User: I have a minibinder for a TIR domain-containing protein from the Asteraceae. How does the starting design sit on it?

Target, possibly one domain of the full protein: MVVLSELLLEGSSSSSSTHIHSSSTHDQRYDVFLSFKGVDTRHSFTNHLHKALIDAGINTFLDDEENETVEDLKPELESAIKASQASIIVLSKNYASSTWCLDELVLILEQRITSNHIVIPIFYQVEPTHVRKQQSSFGDAMAKHKETMEEETNEYKRSQWAQKIVRWNKALIEVSNLKGKDVKGR

Starting design: MKKSEEFESEEEQKKEFKKFVKRFIRVILKAGEALLKEIEKSDDDDEKEELKEILEYLLESLEDFRKRN

The predicted pose of the binder on its target:
């Protein structure tokens, strides 16, 4: 299948009437979903990586939100992950402080199992062992989430928090196990 | 016959996934090439170092992925 960018290149000299607001934007497919913590990497590592992917013709979803107050993963993000063939996960210092990043991580790893979703973790300036064992900044983040759960007085909401924390712990272990073993023993 | 068809389908699915993995790695390596071009164009030593770091992380993660598959 010829990619859309190649088609535009061949016909760019004439009537490129762009369908800017096609109703199909909600059904868009992606090659790569980028999961990252914006405050850590949006304007540095992730920005450069995103540009390189786009320059290579790789259709990439990038969620550019920083200060969300919504407690659950937005349906748009869930749909984008499911519509992507792969996810690149930039695990950085503050990644686990974001409940949305952790919810994305859980869903991405579920798609790896259920749909052969390709998962490529990048341990950006963090040790994979700290992710696996939930130490250093990852330990601090998970302790904060546990504190938030313990402060929740509604028993139903506290139970939901407890389930999320279990799933998040499991996801952090699973993603760290995707780090290949070589002679360095990482 | 039905069992025979199911086994062939599962084997073909694994074969198709392995082909997809190899193609995906080649496609992502094009992003690595784009990073190299940006490194060559940059006059800023700090930017060059950052771009080299990104390329290094990307290549390491792709190699880890290749070894798993």
């Amino acid at each position: 299948m010829v990619v859309l960018s190649e088609l535009l290149l061949e016909g760019s000299s004439s009537s490129s009437s762009t369908h800017i607001h096609s109703s199909s934007t909600h059904d868009q497919r992606y090659d790569v979903f980028l999961s990252f913590k914006g405050v850590d990497t949006r304007h540095s590592f992730t920005n450069h990586l995103h540009k390189a992917l786009i320059d290579a013709g790789i259709n990439t979803f990038l969620d550019d939100e920083e200060n969300e107050t919504v407690e659950d993963l937005k349906p748009e993000l869930e749909s984008a992950i499911k519509a992507s063939q792969a996810s690149i996960i930039v695990l950085s210092k503050n990644y686990a402080s974001s409940t949305w990043c952790l919810d994305e991580l859980v869903l991405i790893l579920e798609q790896r199992i259920t749909s052969n979703h390709i998962v490529i973790p990048i341990f950006y300036q963090v040790e994979p062992t700290h992710v696996r064992k939930q130490q250093s900044s990852f330990g601090d983040a998970m302790a904060k989430h546990k504190e938030t759960m313990e402060e929740e007085t509604n028993e139903y909401k506290r139970s939901q928090w407890a389930q999320k924390i279990v799933r998040w712990n499991k996801a952090l272990i699973e993603v760290s196990n995707l780090k290949g073993k070589d002679v360095k023993g990482r | 016959m039905k069992k025979s068809e199911e086994f062939e389908s599962e084997e073909e699915q694994k074969k198709e996934f392995k082909k997809f993995v190899k193609r995906f790695i080649r496609v992502i390596l094009k992003a690595g090439e784009a990073l190299l071009k940006e490194i060559e164009k940059s006059d800023d030593d700090d930017e060059k170092e950052e771009l080299k770091e990104i390329l290094e992380y990307l290549l390491e993660s792709l190699e880890d992925f290749r070894k798993r598959n």

Reply: Its 69 residues present two helices to the target. Helix 1 lays F17, F20 and F24 around the target's strand residue I118, then runs along the target helix bearing A52. Helix 2 sets I54 and Y57 against the target's F45, while E60 and D64 form salt bridges with the target's K179. All structures here are computed, so every effect on binding is a prediction, not a measurement. Each trial is compared with the template, meaning the best design so far.

User: Binder residue E53, in helix 2, hydrogen-bonds to the target's loop residue Q125. Determine whether the E53D variant retains, exceeds, or falls short of the template's predicted binding.

Reply: It is predicted to fall short, so the template stays. D53 makes no lasting contact with the target. Aspartate keeps the charge but is one carbon shorter, which probably leaves its carboxylate poorly placed for this loop.

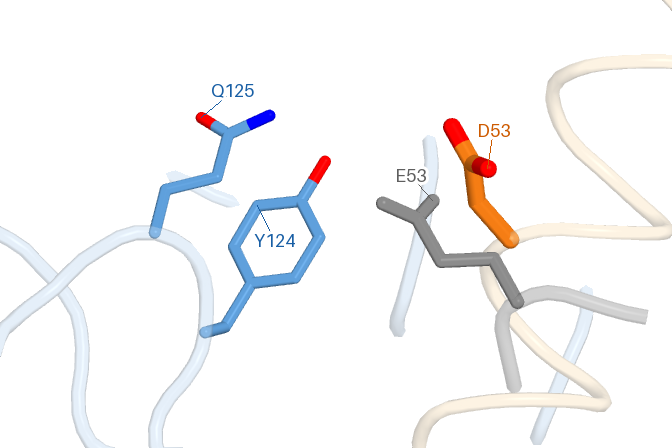
E53D beside target residues Y124 and Q125, with the old side chain gray, the new one orange and the target's residues blue. In every panel, a dashed line is a polar contact in that particular model; the discussion ignores those that don't recur across predictions.

User: I54, next along helix 2, rests against the target's F45 and H48. Is I54V a neutral change as far as binding goes?

Reply: No, it's predicted to be highly detrimental, and it is dropped. The variant has no reliable placement on the target, so its contacts can't be read. Valine is one carbon smaller, and this particular template may depend on that bit of packing.

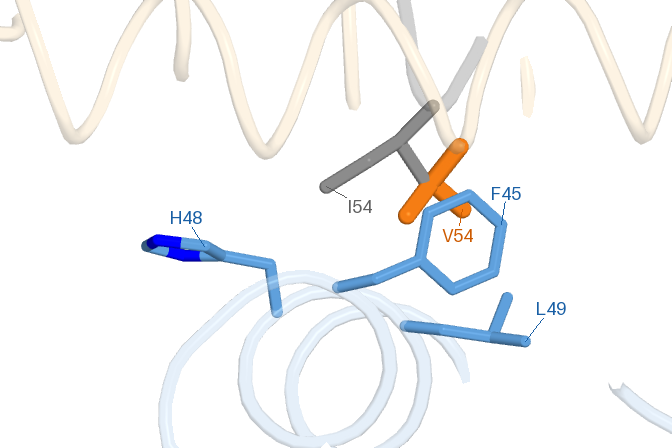
I54V overlaid on the template's pose, with target residues F45, H48 and L49.

User: In helix 1, L35 touches the target's A52, and E38 pairs with the target's K51 while lying near the like-charged D55. K67 in helix 2 grazes the target's D182. What's the likely effect of L35F, E38N and K67Y together?

Reply: Likely a large loss in binding, so none is kept. No convincing bound arrangement emerges. Phenylalanine may be too bulky against the target helix, and asparagine cannot form a salt bridge, but the blame can't be assigned to one swap.

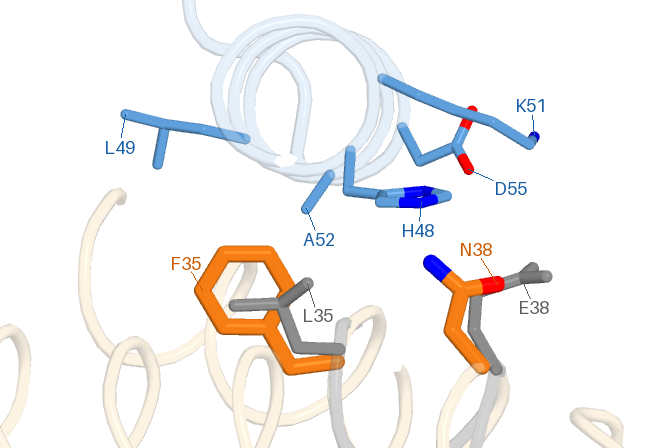
L35F and E38N with target residues H48, L49, K51, A52 and D55.

User: F65, late in helix 2, leans on the target's I118. Is binding impaired by F65M?

Reply: Yes, severely in the prediction, and F65 stays. The model cannot place this variant with confidence. Methionine is also hydrophobic, but its flexible chain may cover the target's strand less well than a broad, rigid ring.

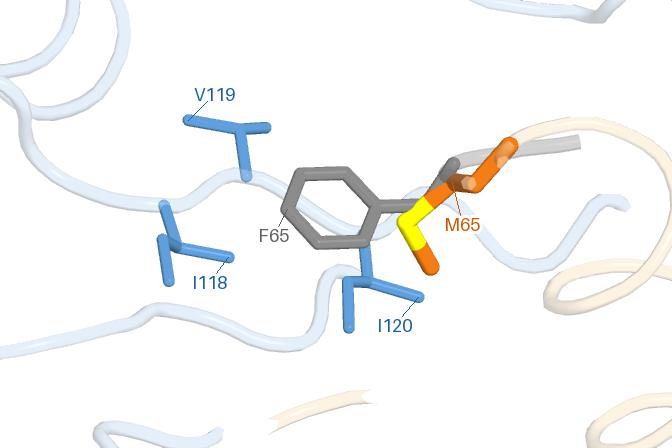
F65M superimposed on the template's pose, near target residues I118, V119 and I120.

User: F20 in helix 1 lies against the target's Q85 and I118. Should F20W go into the affinity-maturation round?

Reply: It's optional; predicted binding seems unaffected, and the template keeps F20. W20 touches the same two target residues. The site apparently has room for a larger ring without rewarding it.

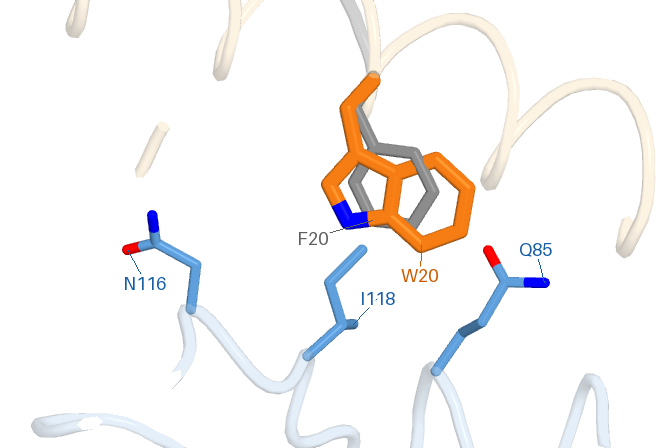
F20W with target residues Q85, N116 and I118, the template laid onto the variant's pose.

User: E50 in helix 2 sits against the target's H48. Does the E50N variant retain, exceed, or fall short of the template's predicted binding?

Reply: It is computed to fall far short and is set aside. N50 has no stable target contact, and the binder shifts, with its D64 now packing against the target's K179. Glutamate's length or charge may help hold this part of the helix beside the histidine.

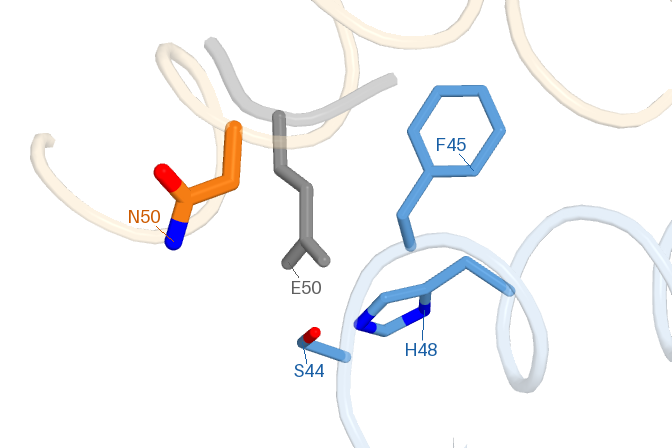
E50N with target residues S44, F45 and H48.

User: A31 in helix 1 nestles against the target's A52 and L53. In helix 2, E47 only brushes the target's H48, while E50 rests on it. Is the combination of A31N, E47L and E50Q neutral for binding?

Reply: No, it's predicted to be strongly detrimental, and the template stands. No dependable complex is modelled. Asparagine might crowd the space where alanine fitted, and losing two negative charges near the histidine could contribute, but the trial doesn't separate these possibilities.

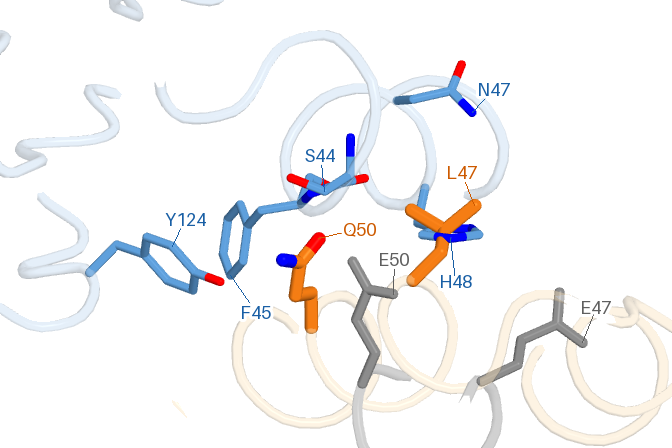
E50Q and E47L laid onto the template's pose, with target residues S44, F45, N47, H48 and Y124.

User: The binder's F24 contacts the target's V32, A86, I118 and I120. Its I54 meets the target's F45 and H48, and its F65 meets I118. What's the likely effect of F24H, I54K and F65Q?

Reply: Likely a steep loss in binding, so all three are discarded. The variant's position on the target is uncertain. Each swap puts a polar or charged group against a largely hydrophobic surface, where shedding water probably costs more than it returns.

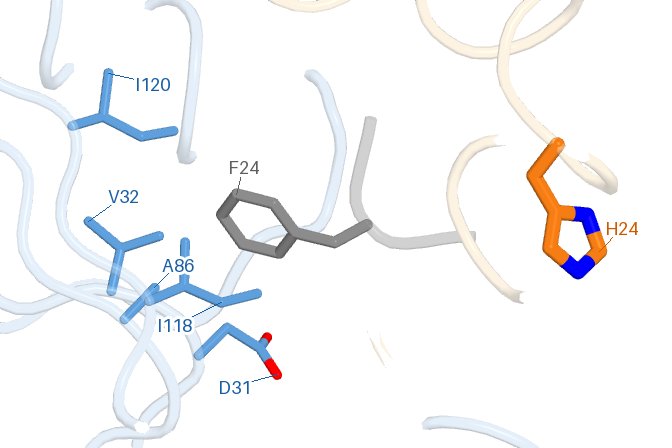
F24H overlaid on the template's pose, among target residues D31, V32, A86, I118 and I120.

User: F17 in helix 1 covers the target's N116 and I118. Is binding impaired by F17L?

Reply: Yes, it's predicted to be badly impaired, and F17 remains. There is no trustworthy pose to inspect. Leucine is still hydrophobic, which suggests that the ring's reach or flat shape matters here.

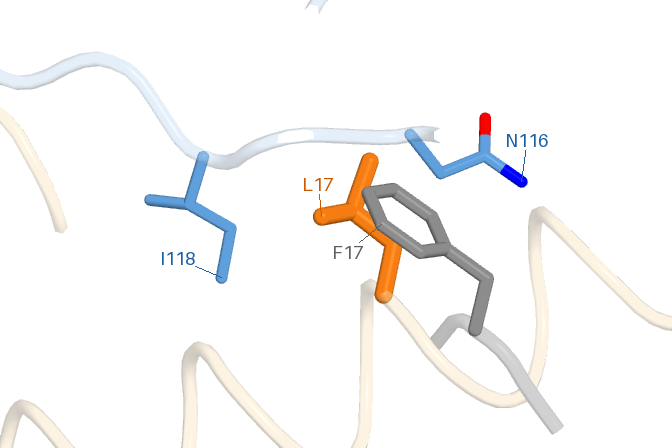
F17L placed on the template's pose, beside target residues N116 and I118.

User: Y57 in helix 2 packs against the target's F45, I122, F123 and Y124 and hydrogen-bonds to the backbone of Q125. The binder's F17 touches the target's N116 and I118, and its A31 touches A52 and L53. Should F17W, A31K and Y57D go into affinity maturation?

Reply: No; together they seem to undermine predicted binding greatly. The model finds no clear way to seat the binder. Aspartate cannot reproduce tyrosine's broad packing, and lysine may not fit in alanine's place, though no swap is isolated here.

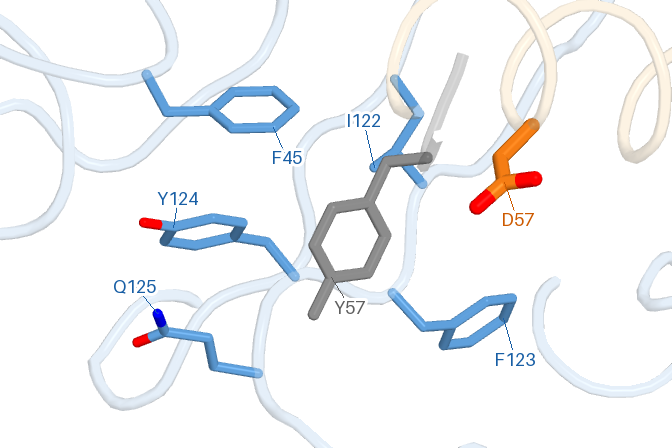
Y57D laid onto the template's pose, with target residues F45, I122, F123, Y124 and Q125.

User: The template's E53 hydrogen-bonds to the target's Q125. Determine whether E53F retains, exceeds, or falls short of the template's predicted binding.

Reply: It is predicted to fall short by a wide margin and isn't adopted. With no reliable pose, contacts can't explain the loss. Perhaps a bulky, nonpolar ring is hard to accommodate beside this target loop.

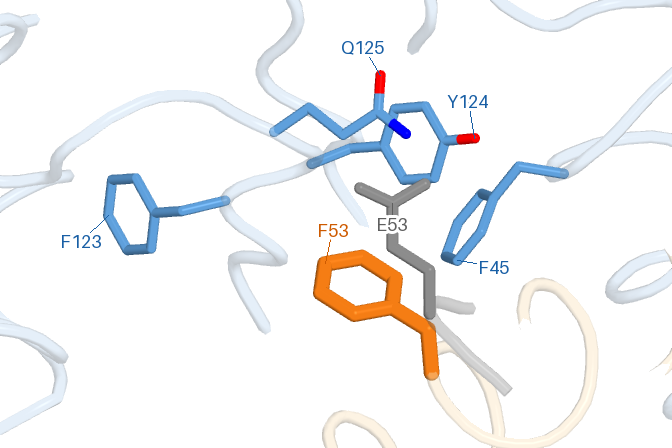
E53F with target residues F45, F123, Y124 and Q125.

User: Along helix 1, F20 touches the target's Q85 and I118, V27 touches the target's I58, and E38 bridges to the target's K51 near D55. Are F20N, V27N and E38M together neutral for binding?

Reply: No, they're predicted to be beneficial, and this variant becomes the template. N20 only skims Q85 and I118, N27 still meets I58, and M38 packs against the target's K51 and A52. Elsewhere, the binder's I54 gains contact with the target's L49, while its A31 loses A52 and its R68 loses a hydrogen bond to the backbone of V119.

Methionine gives up the salt bridge, but may compensate by adding nonpolar packing and removing repulsion from the target's D55. Either asparagine could also contribute, so the credit belongs to the set.

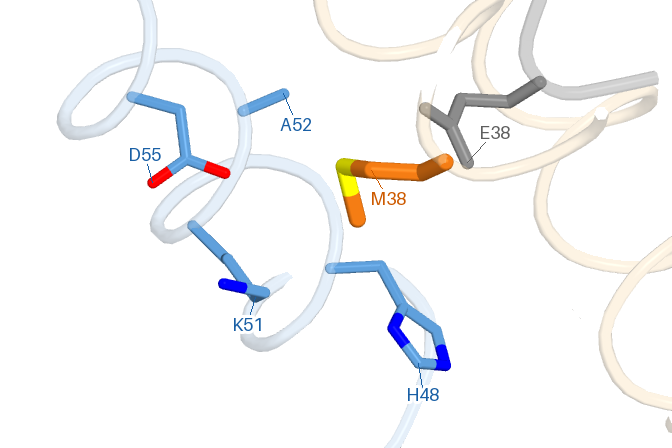
E38M with target residues H48, K51, A52 and D55.

User: In this template, I54 contacts the target's F45, H48 and L49. What's the likely effect of I54V here?

Reply: Likely a gain in binding, and V54 joins the template. It touches the same three target residues, so the contacts don't explain the improvement. This swap was predicted to be very harmful in the starting design. The helix 1 swaps may have altered the seating enough that a smaller side chain now fits better.

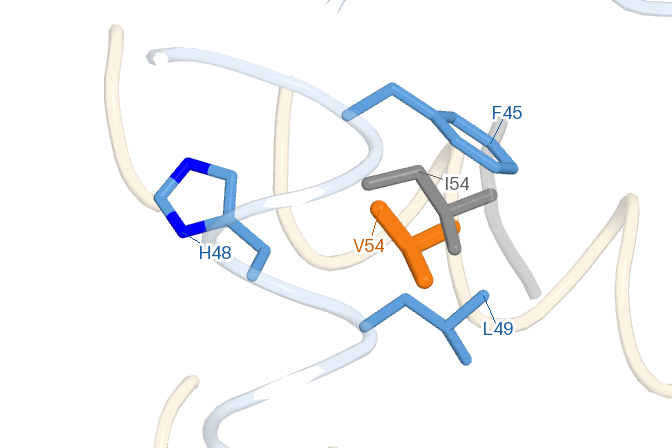
I54V with target residues F45, H48 and L49.

User: The binder's E53 now hydrogen-bonds to the target's Y124 and Q125 and also rests on Y124. Is binding impaired by E53A?

Reply: No, it's predicted to be preserved, although the template keeps E53. A53 makes only glancing contact with the target's F45, so those hydrogen bonds appear dispensable here. Alanine favors helices and may avoid the misplaced charge of aspartate and the bulk of phenylalanine, though those were tried in a different template.

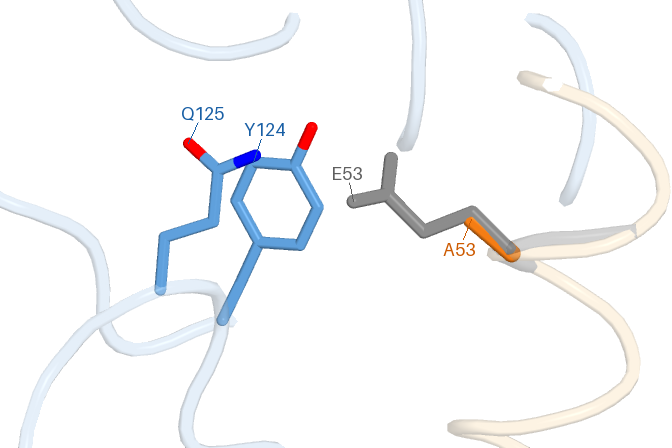
E53A beside target residues Y124 and Q125.

User: In helix 2, E47 grazes the target's H48, L51 packs against that histidine, and K67 has no persistent target contact. Should E47S, L51I and K67E go into affinity maturation?

Reply: No; they seem to undermine predicted binding sharply, and the template is unchanged. The modelled binder has no well-defined position. Isoleucine branches closer to the backbone than leucine and may fit the histidine poorly, while serine may weaken the helix, but the individual effects are unknown.

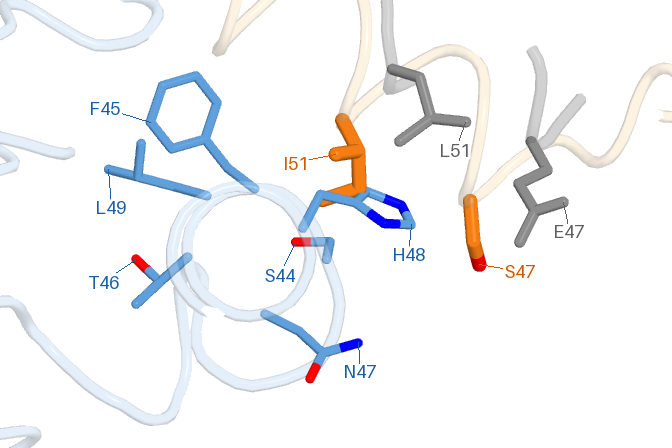
L51I and E47S overlaid on the template's pose, with target residues S44 through L49.

User: Which design comes out best overall?

Reply: The one carrying F20N, V27N, E38M and I54V: MKKSEEFESEEEQKKEFKKNVKRFIRNILKAGEALLKMIEKSDDDDEKEELKEVLEYLLESLEDFRKRN

It is predicted to bind far better than the starting design, with a confidently modelled interface in which its N20 hydrogen-bonds to the target's Q85.

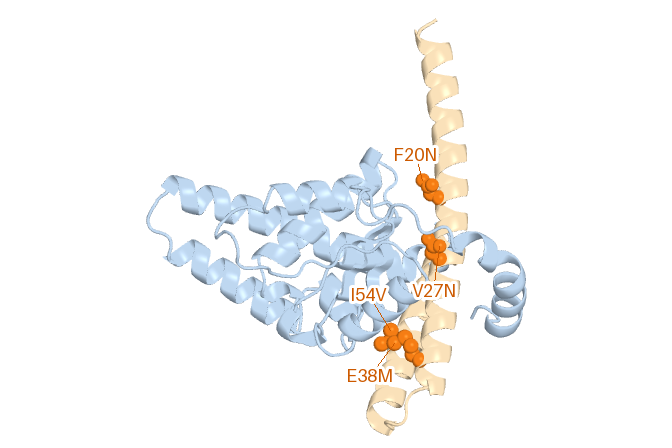
The whole final complex, with the target pale blue, the binder pale orange and the side chains that differ from the start as orange spheres.

User: What does this target want from a binder?

Reply: The predictions favor aromatic cover around the target's I118 and I120, supplied by the binder's F17, F24 and F65. Single swaps support the rings at 17 and 65. The case for F24, for Y57 across the target's F45 and I122 to Y124, and for a small residue at binder position 31 rests on contacts and combined swaps.

Along the target helix from F45 to A52, they favor the binder's E50, probably L51, and a hydrophobic residue at 54, where valine is preferred only in the design with N20, N27 and M38. The binder's E60 and D64 keep their salt bridges to the target's K179, though neither is varied. Binder position 20 tolerates quite different side chains, and 53 accepts glutamate or alanine in the best design.

In the starting design, the predictions disfavor leucine at 17, methionine at 65, asparagine at 50, and aspartate or phenylalanine at 53. They also argue against making the hydrophobic residues at 24, 54 and 65 polar together, and against assuming that a swap behaves alike in every template.